The binder covers a mixed surface on a bacterial DUF4258 domain-containing protein: a helix bearing leucines and aspartates, the loop leading into it, and neighbouring strands that offer hydrophobic side chains and backbone groups for hydrogen bonding.

The target sequence, possibly one domain of the protein: MGTEPLGRISTDEILAVLDAGEIIEEYPEDVPYSSCLIFGYARQQRPLHIVCAPVLDEGRLIIITVYQPDPTRWEADWRRRKLR

The starting design, a 93-residue minibinder: SYYVEYISSEQVKSAEGGDPYIVIEFLLDRRLSEEEERELRRKLERVVNRLKRVLGAISGSASIEQLKNRTLATMKFEVPKGATREDFIAAMR

Structure prediction before any mutation:
């Protein structure tokens, strides 16, 4: 059984995106907390998306999920969703 | 390579009525070599510096603790009352 709860995304890849990534979408309707999407490149040009909820009035910054964006759903810049 | 098994974040209230802390923990799936720990510390410190600015934090720090079969990496931020999601988003664009 694997011991990789966030898939095959390493810690240094997550940190690279937290260090230099930028918010490209907001999800104000997300429950229980509004969230946003951070995009950045990990090493070797690997695109990563991090969904987080900055709930600062409760003193929380929640990392919800980390994934490599699906090329069938995102344009080649990994910032714009494909139409459909 | 080493991988994150768990990421958590939580608020820790100050007993003296000061500002709360945001604590972000990364539980890594093995112990790190001395070189790996130095590299992780450097990367954590860069992230702390950015997130301190983005969060408007009074303070920010990182720590690494080697456990029996795991490593715990922690970032901690003292964030003043009145920090808002909107300010965070603007700073991260």
């Amino acid at each position: 059984m694997g011991t990789e709860p966030l898939g095959r995304i390493s810690t240094d890849e997550i940190l690279a995106v937290l260090d230099a990534g930028e918010i490209i979408e907001e999800y104000p309707e997300d429950v229980p907390y509004s969230s946003c999407l951070i995009f950045g490149y990990a090493r070797q040009q690997r695109p990563l998306h991090i969904v987080c909820a900055p709930v600062l009035d409760e003193g929380r910054l929640i990392i919800i999920t980390v994934y490599q964006p699906d090329p069938t759903r995102w344009e080649a810049d990994w910032r714009r969703r494909k139409l459909r | 390579s080493y991988y994150v098994e768990y990421i958590s974040s939580e608020q820790v209230k100050s007993a003296e009525g000061g500002d709360p802390y945001i604590v972000i923990e990364f539980l890594l799936d093995r112990r790190l070599s001395e070189e790996e720990e130095r590299e992780l510390r450097r990367k954590l410190e860069r992230v702390v510096n950015r997130l301190k600015r983005v969060l408007g934090a009074i303070s920010g720090s990182a720590s690494i603790e080697q456990l029996k079969n795991r490593t715990l990496a922690t970032m901690k931020f003292e964030v003043p009352k009145g920090a808002t999601r909107e300010d965070f988003i603007a700073a991260m664009r």

All structures and binding effects here are computed, not measured. Each variant is compared with the parent sequence, the best design so far, and every change is in the binder.

When Tyr6→Leu, Ile22→Ser and Val47→His are introduced into the starting design, predicted binding is greatly weakened. Ile22 originally rests on target Gly59 and Arg60, and Val47 on target Leu15, Leu18 and Asp19, while Tyr6 has no steady contact. The variant cannot be placed reliably on the target, plausibly because polar side chains replace hydrophobic packing. The parent sequence stays.

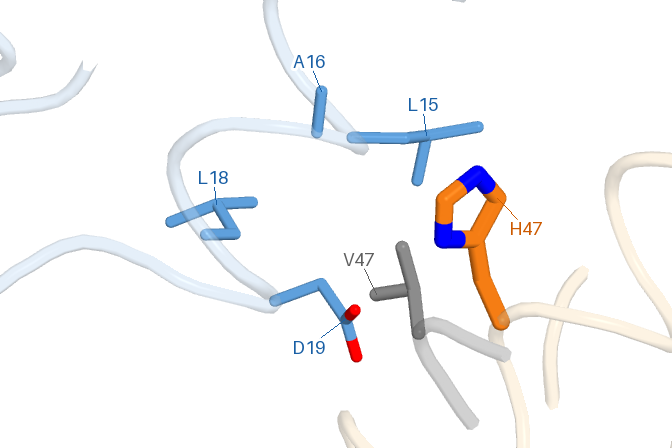
Val47→His is shown with the old side chain gray, the new one orange, and target Leu15, Ala16, Leu18 and Asp19 blue. The close-ups each come from a single predicted structure, whose polar contacts are dashed; a bond that most other predictions lack is treated as absent in the text.

Scoring Val4→Lys, Glu5→Val and Lys43→Arg suggests much poorer predicted binding. In the parent, Val4 touches target Thr11, Lys43 forms a salt bridge with target Asp12, and Glu5 has no lasting partner. Arginine preserves the charge at 43, so the new charge at 4 may be the greater disturbance, but no dependable complex emerges to test that.

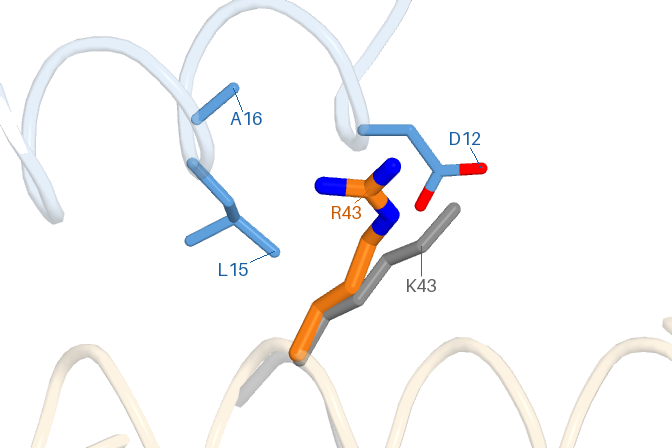
Lys43→Arg appears beside target Asp12, Leu15 and Ala16.

If Tyr3→Leu, Leu55→Trp and Met92→Asp are engineered into this binder, the target is expected to find it a far looser partner. Tyr3 lies along target Arg8, Ile9 and Ser10, and Leu55 meets target Leu56. Met92 both packs against target Ile23 and shares a backbone hydrogen bond with it. Aspartate seems ill suited to that nonpolar neighbour, although the variant's own contacts are uncertain.

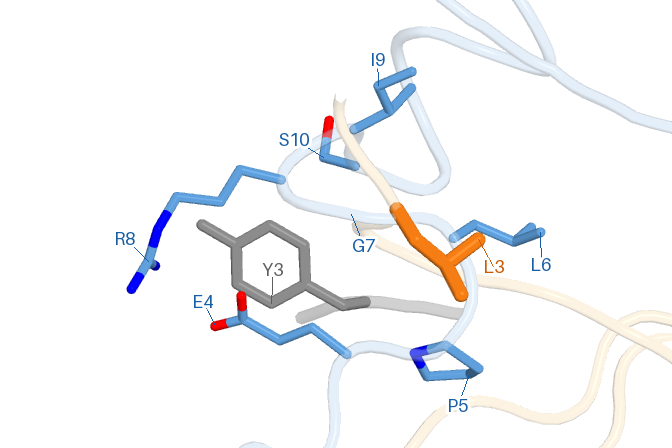
Tyr3→Leu is overlaid on the parent's pose, near target Arg8, Ile9 and Ser10.

When Ile7→Val, Ala83→Gly and Ile89→Arg enter the parent sequence, modelled binding falls sharply. Ile7 normally contacts target Ile63, Ala83 target Leu56, and Ile89 target Ile23 and Glu26. Arginine could in principle pair with that glutamate, but no convincing bound arrangement appears. Loss of nonpolar packing across these sites is a possible cause.

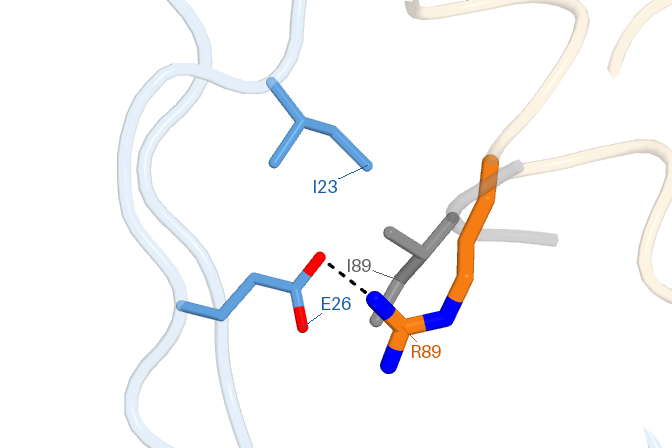
Ile89→Arg is drawn with target Ile23 and Glu26.

Evaluating Leu44→Tyr, Arg46→Ala and Ala83→Trp points to far poorer computed binding. The parent's Leu44 sits against target Leu15, and its Arg46 pairs with target Asp19. Alanine cannot keep that salt bridge, and the new rings may crowd target Leu15 and Leu56. With the variant's placement unresolved, these explanations remain inferences.

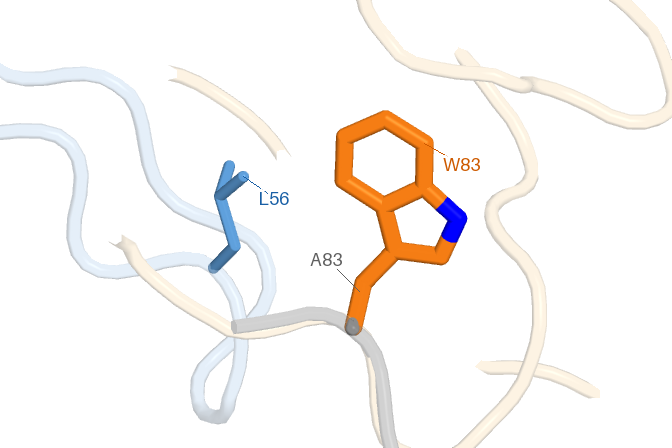
Ala83→Trp is shown next to target Leu56.

With Gln11→Ala, Ser33→Thr and Arg85→Glu built in, the binder is predicted to be a far tighter partner. Ala11, on the first strand, keeps contact with target Gly59 but gives up glutamine's hydrogen bond to the backbone of target Glu58. Position 85, on the second helix, stays against target Pro54 while losing target Ser34 and a salt bridge to target Glu26. Position 33 has no steady contact either way.

Elsewhere, binder Ala83 eases off target Leu56, but Tyr2 and Ser9 gain backbone hydrogen bonds to target Thr11 and Arg60 respectively, and Ser9 settles against target Leu61. Better seating of this stretch may outweigh the losses, though no single change can be credited. All three are carried forward.

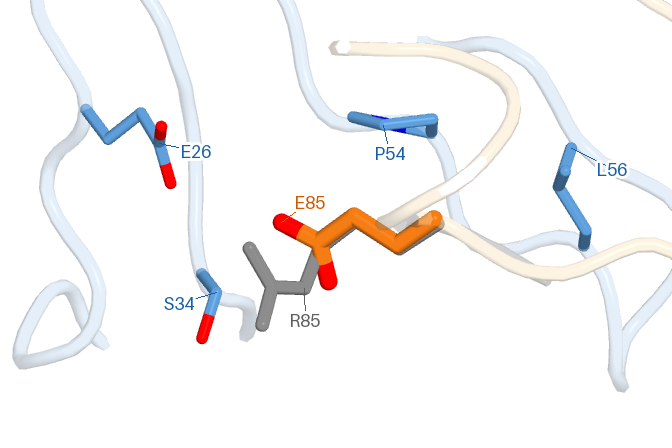
Arg85→Glu appears among target Glu26, Ser34, Pro54 and Leu56.

When Leu44→Tyr, Glu85→Tyr and Phe88→Asn are introduced into this new parent, predicted binding is severely weakened. Phe88 occupies a hydrophobic patch formed by target Ile23, Cys52, Pro54 and Leu61, which a small, polar asparagine would probably cover badly. The tyrosines also add bulk near target Leu15 and Pro54. The variant has no trustworthy position on the target.

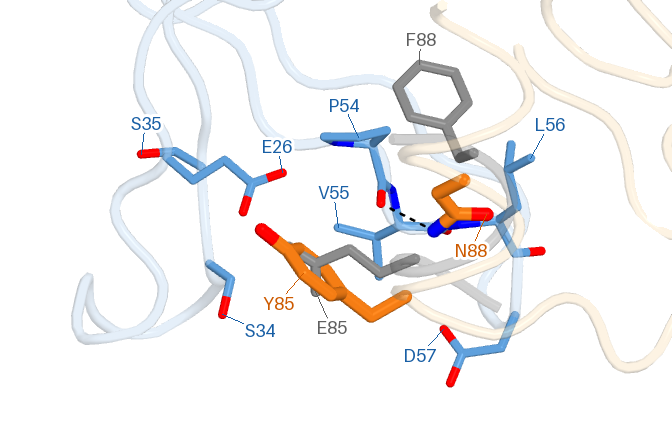
Phe88→Asn and Glu85→Tyr are drawn near target Glu26, Ser34, Pro54 and Leu56.

Scoring Glu10→Lys, Tyr21→Asp and Val54→Ala suggests better predicted binding. Before and after, position 10 only grazes target Gly59 and Arg60, position 21 grazes target Gly59, and position 54 makes no consistent contact. Binder Leu51 now reaches target Leu61, while Met92 loses target Ile38. A small repacking is possible, but the contacts do not clearly explain the gain. All three changes join the parent sequence.

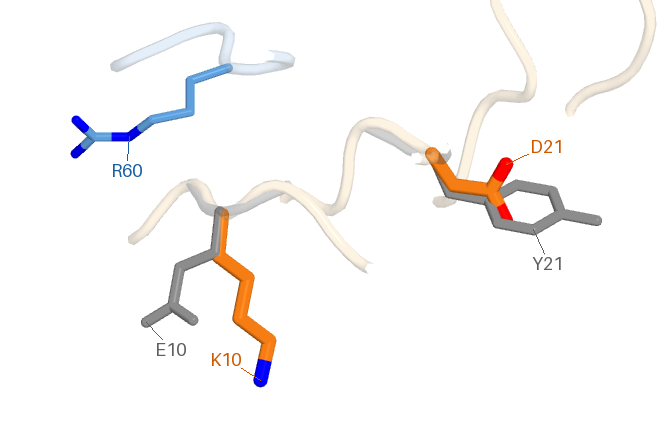
Glu10→Lys and Tyr21→Asp are shown with target Arg60.

If Ile22→Tyr, Arg50→Gln and Phe88→Tyr are engineered in, the target is expected to find the binder a much looser partner. Arg50 hydrogen-bonds to the backbone of target Leu18, Asp19 and Gly21 at the end of the helix, a role that shorter, neutral glutamine may not fill. The tyrosines add bulk beside target Gly59 and a hydroxyl near target Pro54 and Leu61. Their actual contacts cannot be established.

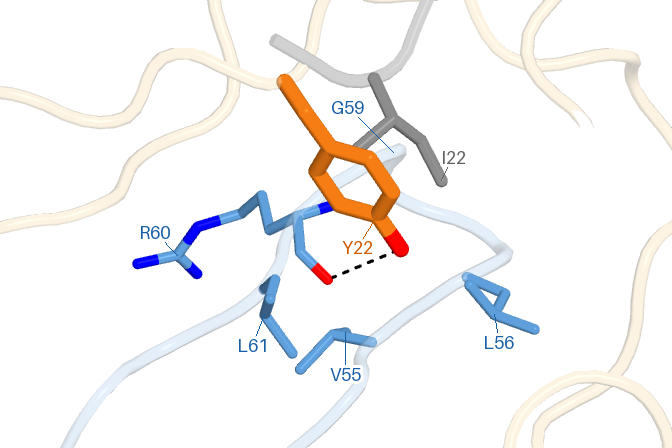
Ile22→Tyr appears beside target Leu56, Gly59, Arg60 and Leu61.

Introducing Ala11→Leu, Phe88→Met and Arg93→Glu greatly reduces modelled binding. The parent's Arg93 forms a salt bridge with target Glu26, which glutamate would be expected to repel. Methionine removes the flat ring from target Pro54 and Leu61, and leucine needs more room at target Gly59. Any of these could contribute, and no reliable complex is available to separate them.

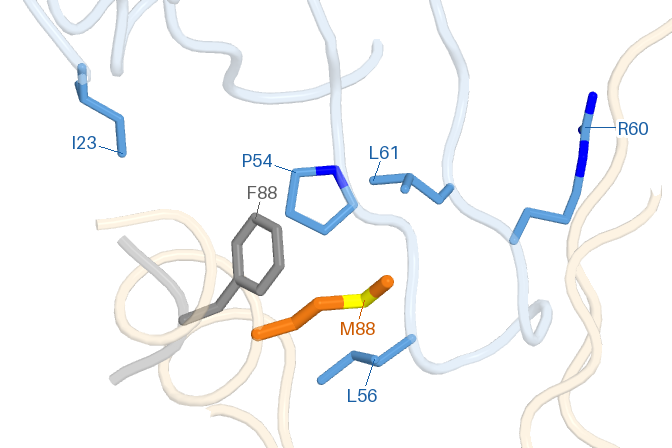
Phe88→Met is drawn among target Ile23, Pro54, Leu56 and Leu61.

Assessing Ser9→Ala, Ala11→Arg and Asp21→Lys indicates much poorer computed binding. Ser9 hydrogen-bonds with target Arg60 and the backbone of target Leu61, and nestles against target Leu61 and Ile62. Alanine lacks its hydroxyl, while the other changes put positive charge near target Gly59 and Arg60. Both effects could unsettle this strand contact, though where the variant sits is unclear.

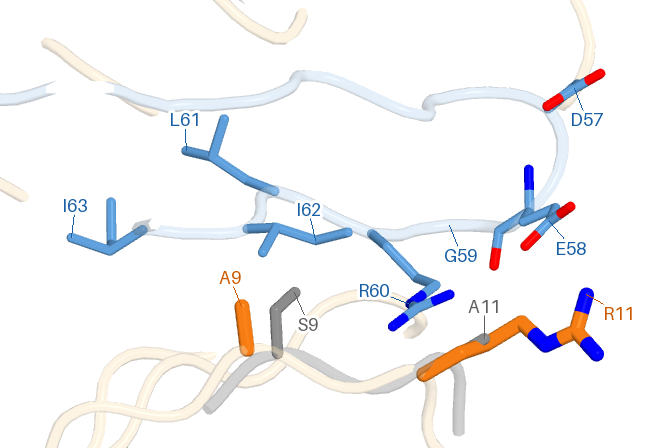
Ser9→Ala and Ala11→Arg are shown along the target stretch from Asp57 to Ile63.

Given Tyr3→Leu, Val4→Ile and Leu44→Phe, the binder is predicted to become a far looser partner. Leu3 retains target Arg8 and Ser10 but loses target Ile9, and Ile4 retains target Thr11 but loses target Ile14. Phe44 still meets target Leu15. Binder Tyr2 also loses its backbone hydrogen bonds with target Thr11, and Ser9 its packing against target Leu61. The binder's N-terminal segment therefore seems to need a particular shape as well as hydrophobicity.

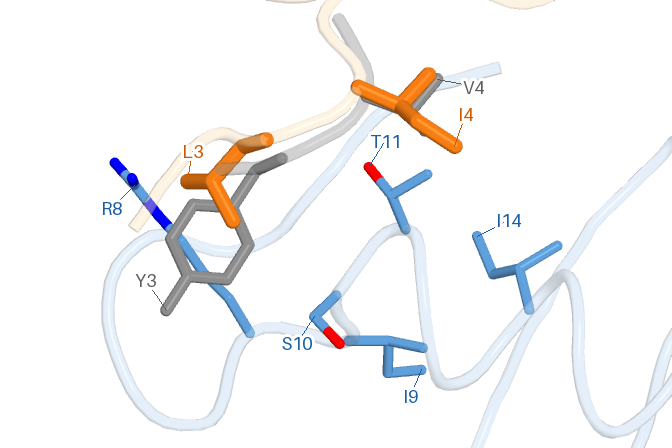
Tyr3→Leu and Val4→Ile appear with target Arg8, Ile9, Ser10, Thr11 and Ile14.

When Ser9→Trp, Lys10→Leu and Arg50→Thr are placed in the parent sequence, predicted binding drops steeply. Lys10 is peripheral, but Ser9 lies close against target Leu61 and Ile62, where tryptophan probably lacks room. Threonine is also unlikely to reach the target backbone that Arg50 holds. The calculation settles on no clear binding arrangement.

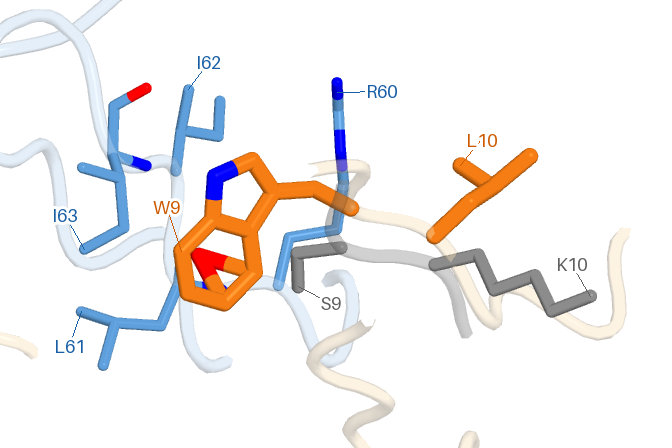
Ser9→Trp and Lys10→Leu are drawn beside target Arg60, Leu61, Ile62 and Ile63.

Scoring Ser9→Thr, Arg50→Thr and Ala83→Val suggests far poorer modelled binding. Ala83 only brushes target Leu56 in the parent. Threonine keeps a hydroxyl at 9, but its added methyl may crowd target Leu61, and Arg50 is again removed from the end of the target helix. The variant's contacts are undetermined, so neither explanation is isolated.

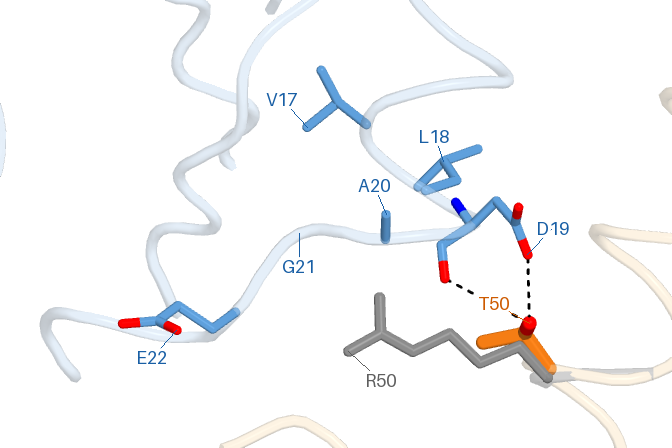
Arg50→Thr is shown near target Leu18, Asp19, Ala20 and Gly21.

If Ile7→Val, Ile22→Phe and Ala83→Ile are built in, the target is expected to hold the binder much more loosely. Valine shortens a side chain that touches target Met1 and Ile63, while the other changes add bulk near target Leu56, Gly59 and Arg60. That turn of the target may have little spare room, but the variant cannot be positioned with confidence.

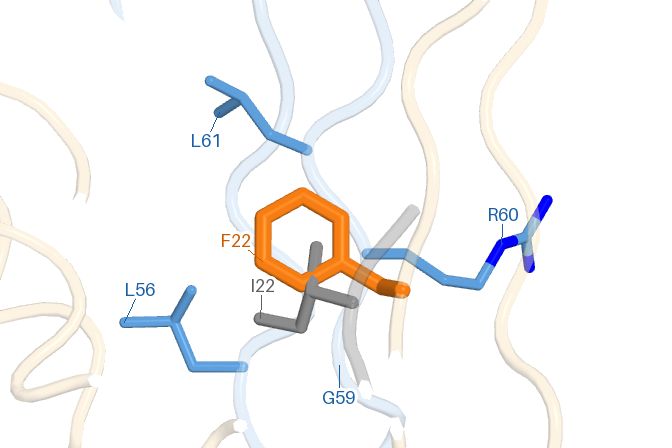
Ile22→Phe appears with target Leu56, Gly59, Arg60 and Leu61.

When Ile22→Val, Phe26→Leu and Met92→Leu are introduced, computed binding is greatly weakened. Val22 still contacts target Gly59 and Arg60, and Leu92 keeps both the packing and the backbone hydrogen bond with target Ile23. Leu26 scarcely reaches target Leu15, which phenylalanine rests against. These modest differences do not readily explain so large a loss.

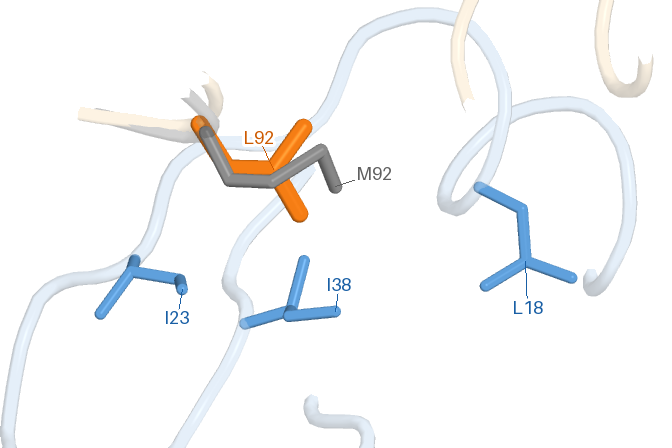
Met92→Leu is drawn among target Leu18, Ile23 and Ile38.

Evaluating Tyr3→Glu, Ile22→Val and Phe26→Tyr points to much poorer predicted binding. Glutamate might pair with target Arg8, but it removes the ring lying along that loop. Valine trims the side chain at target Gly59 and Arg60, and tyrosine brings a hydroxyl toward nonpolar target Leu15. Without a credible complex, the cause stays open.

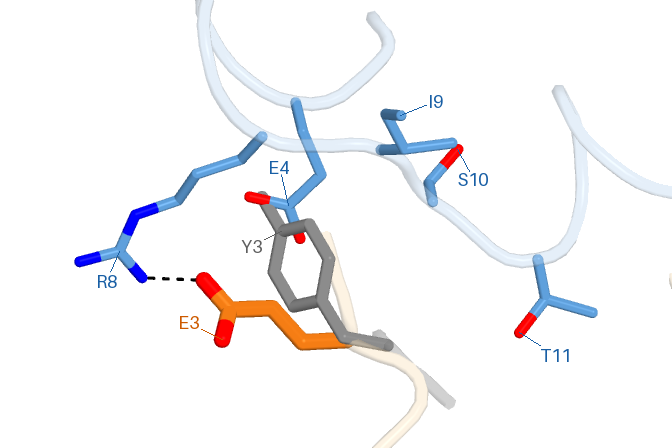
Tyr3→Glu is shown near target Glu4, Arg8, Ile9, Ser10 and Thr11.

If Phe26→Leu, Thr33→Ser and Glu85→Lys are engineered in, the target is predicted to find the binder an essentially unchanged partner. Leu26 again hardly reaches target Leu15, and position 33 remains off the interface. Lys85 keeps target Pro54 and loses glutamate's packing and backbone hydrogen bond at target Leu56, but it also removes a like-charge approach to target Asp57, so the effects may offset. Unless it is compensated here, Phe26→Leu seems tolerable, which shifts suspicion for the earlier loss toward Ile22→Val or Met92→Leu. The parent sequence is retained.

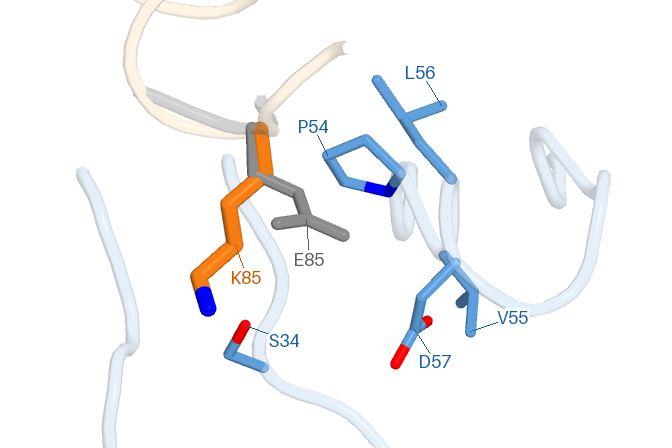
Glu85→Lys appears beside target Ser34, Pro54, Leu56 and Asp57.

The best design carries Glu10→Lys, Gln11→Ala, Tyr21→Asp, Ser33→Thr, Val54→Ala and Arg85→Glu. Its interface is modelled with confidence, and its predicted binding is far better than that of the starting design.

Its sequence: SYYVEYISSKAVKSAEGGDPDIVIEFLLDRRLTEEEERELRRKLERVVNRLKRALGAISGSASIEQLKNRTLATMKFEVPKGATEEDFIAAMR

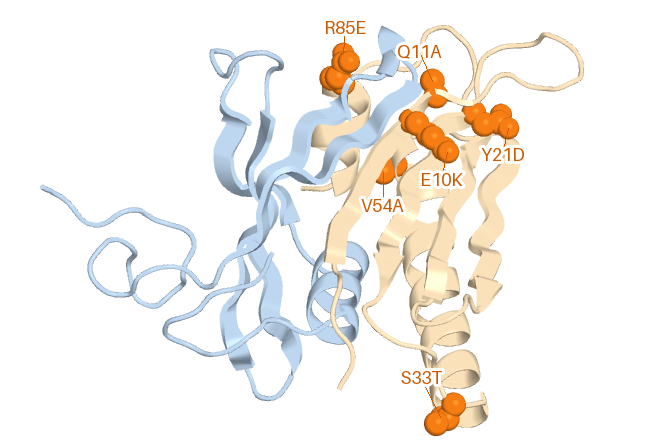
The whole final complex shows the target in pale blue and the binder in pale orange, with side chains that differ from the start as orange spheres.

The predictions favor a binder that combines close hydrophobic packing with hydrogen bonds to the target's backbone. Because the changes come in groups, preferences at individual positions are inferences. At the binder's N-terminus, the favored arrangement has the Tyr2 backbone bonded to target Thr11, an aromatic Tyr3 along the adjoining loop and a compact Val4. Against target Gly59 to Ile63, it has Ile7, a small hydrogen-bonding Ser9, a small Ala11 and Ile22.

Along the target helix, the predictions favor aliphatic Leu44 and Val47 over target Leu15, positive Lys43 and Arg46 opposite target Asp12 and Asp19, and a long Arg50 reaching the backbone at the helix end. Toward the binder's C-terminus, they favor Phe88 on target Pro54 and Leu61, nonpolar Ile89 and Met92 on target Ile23, and Arg93 opposite target Glu26.

Binder positions 26, 33 and 85 appear more permissive. The changes to avoid, on these predictions, are polar or charged replacements in the hydrophobic contacts, added bulk at 9, 44 or 83, and shortening Arg50. Even conservative replacements of Ser9, Ile22, Phe88 or Met92 call for caution, since every variant containing one is predicted to bind far worse.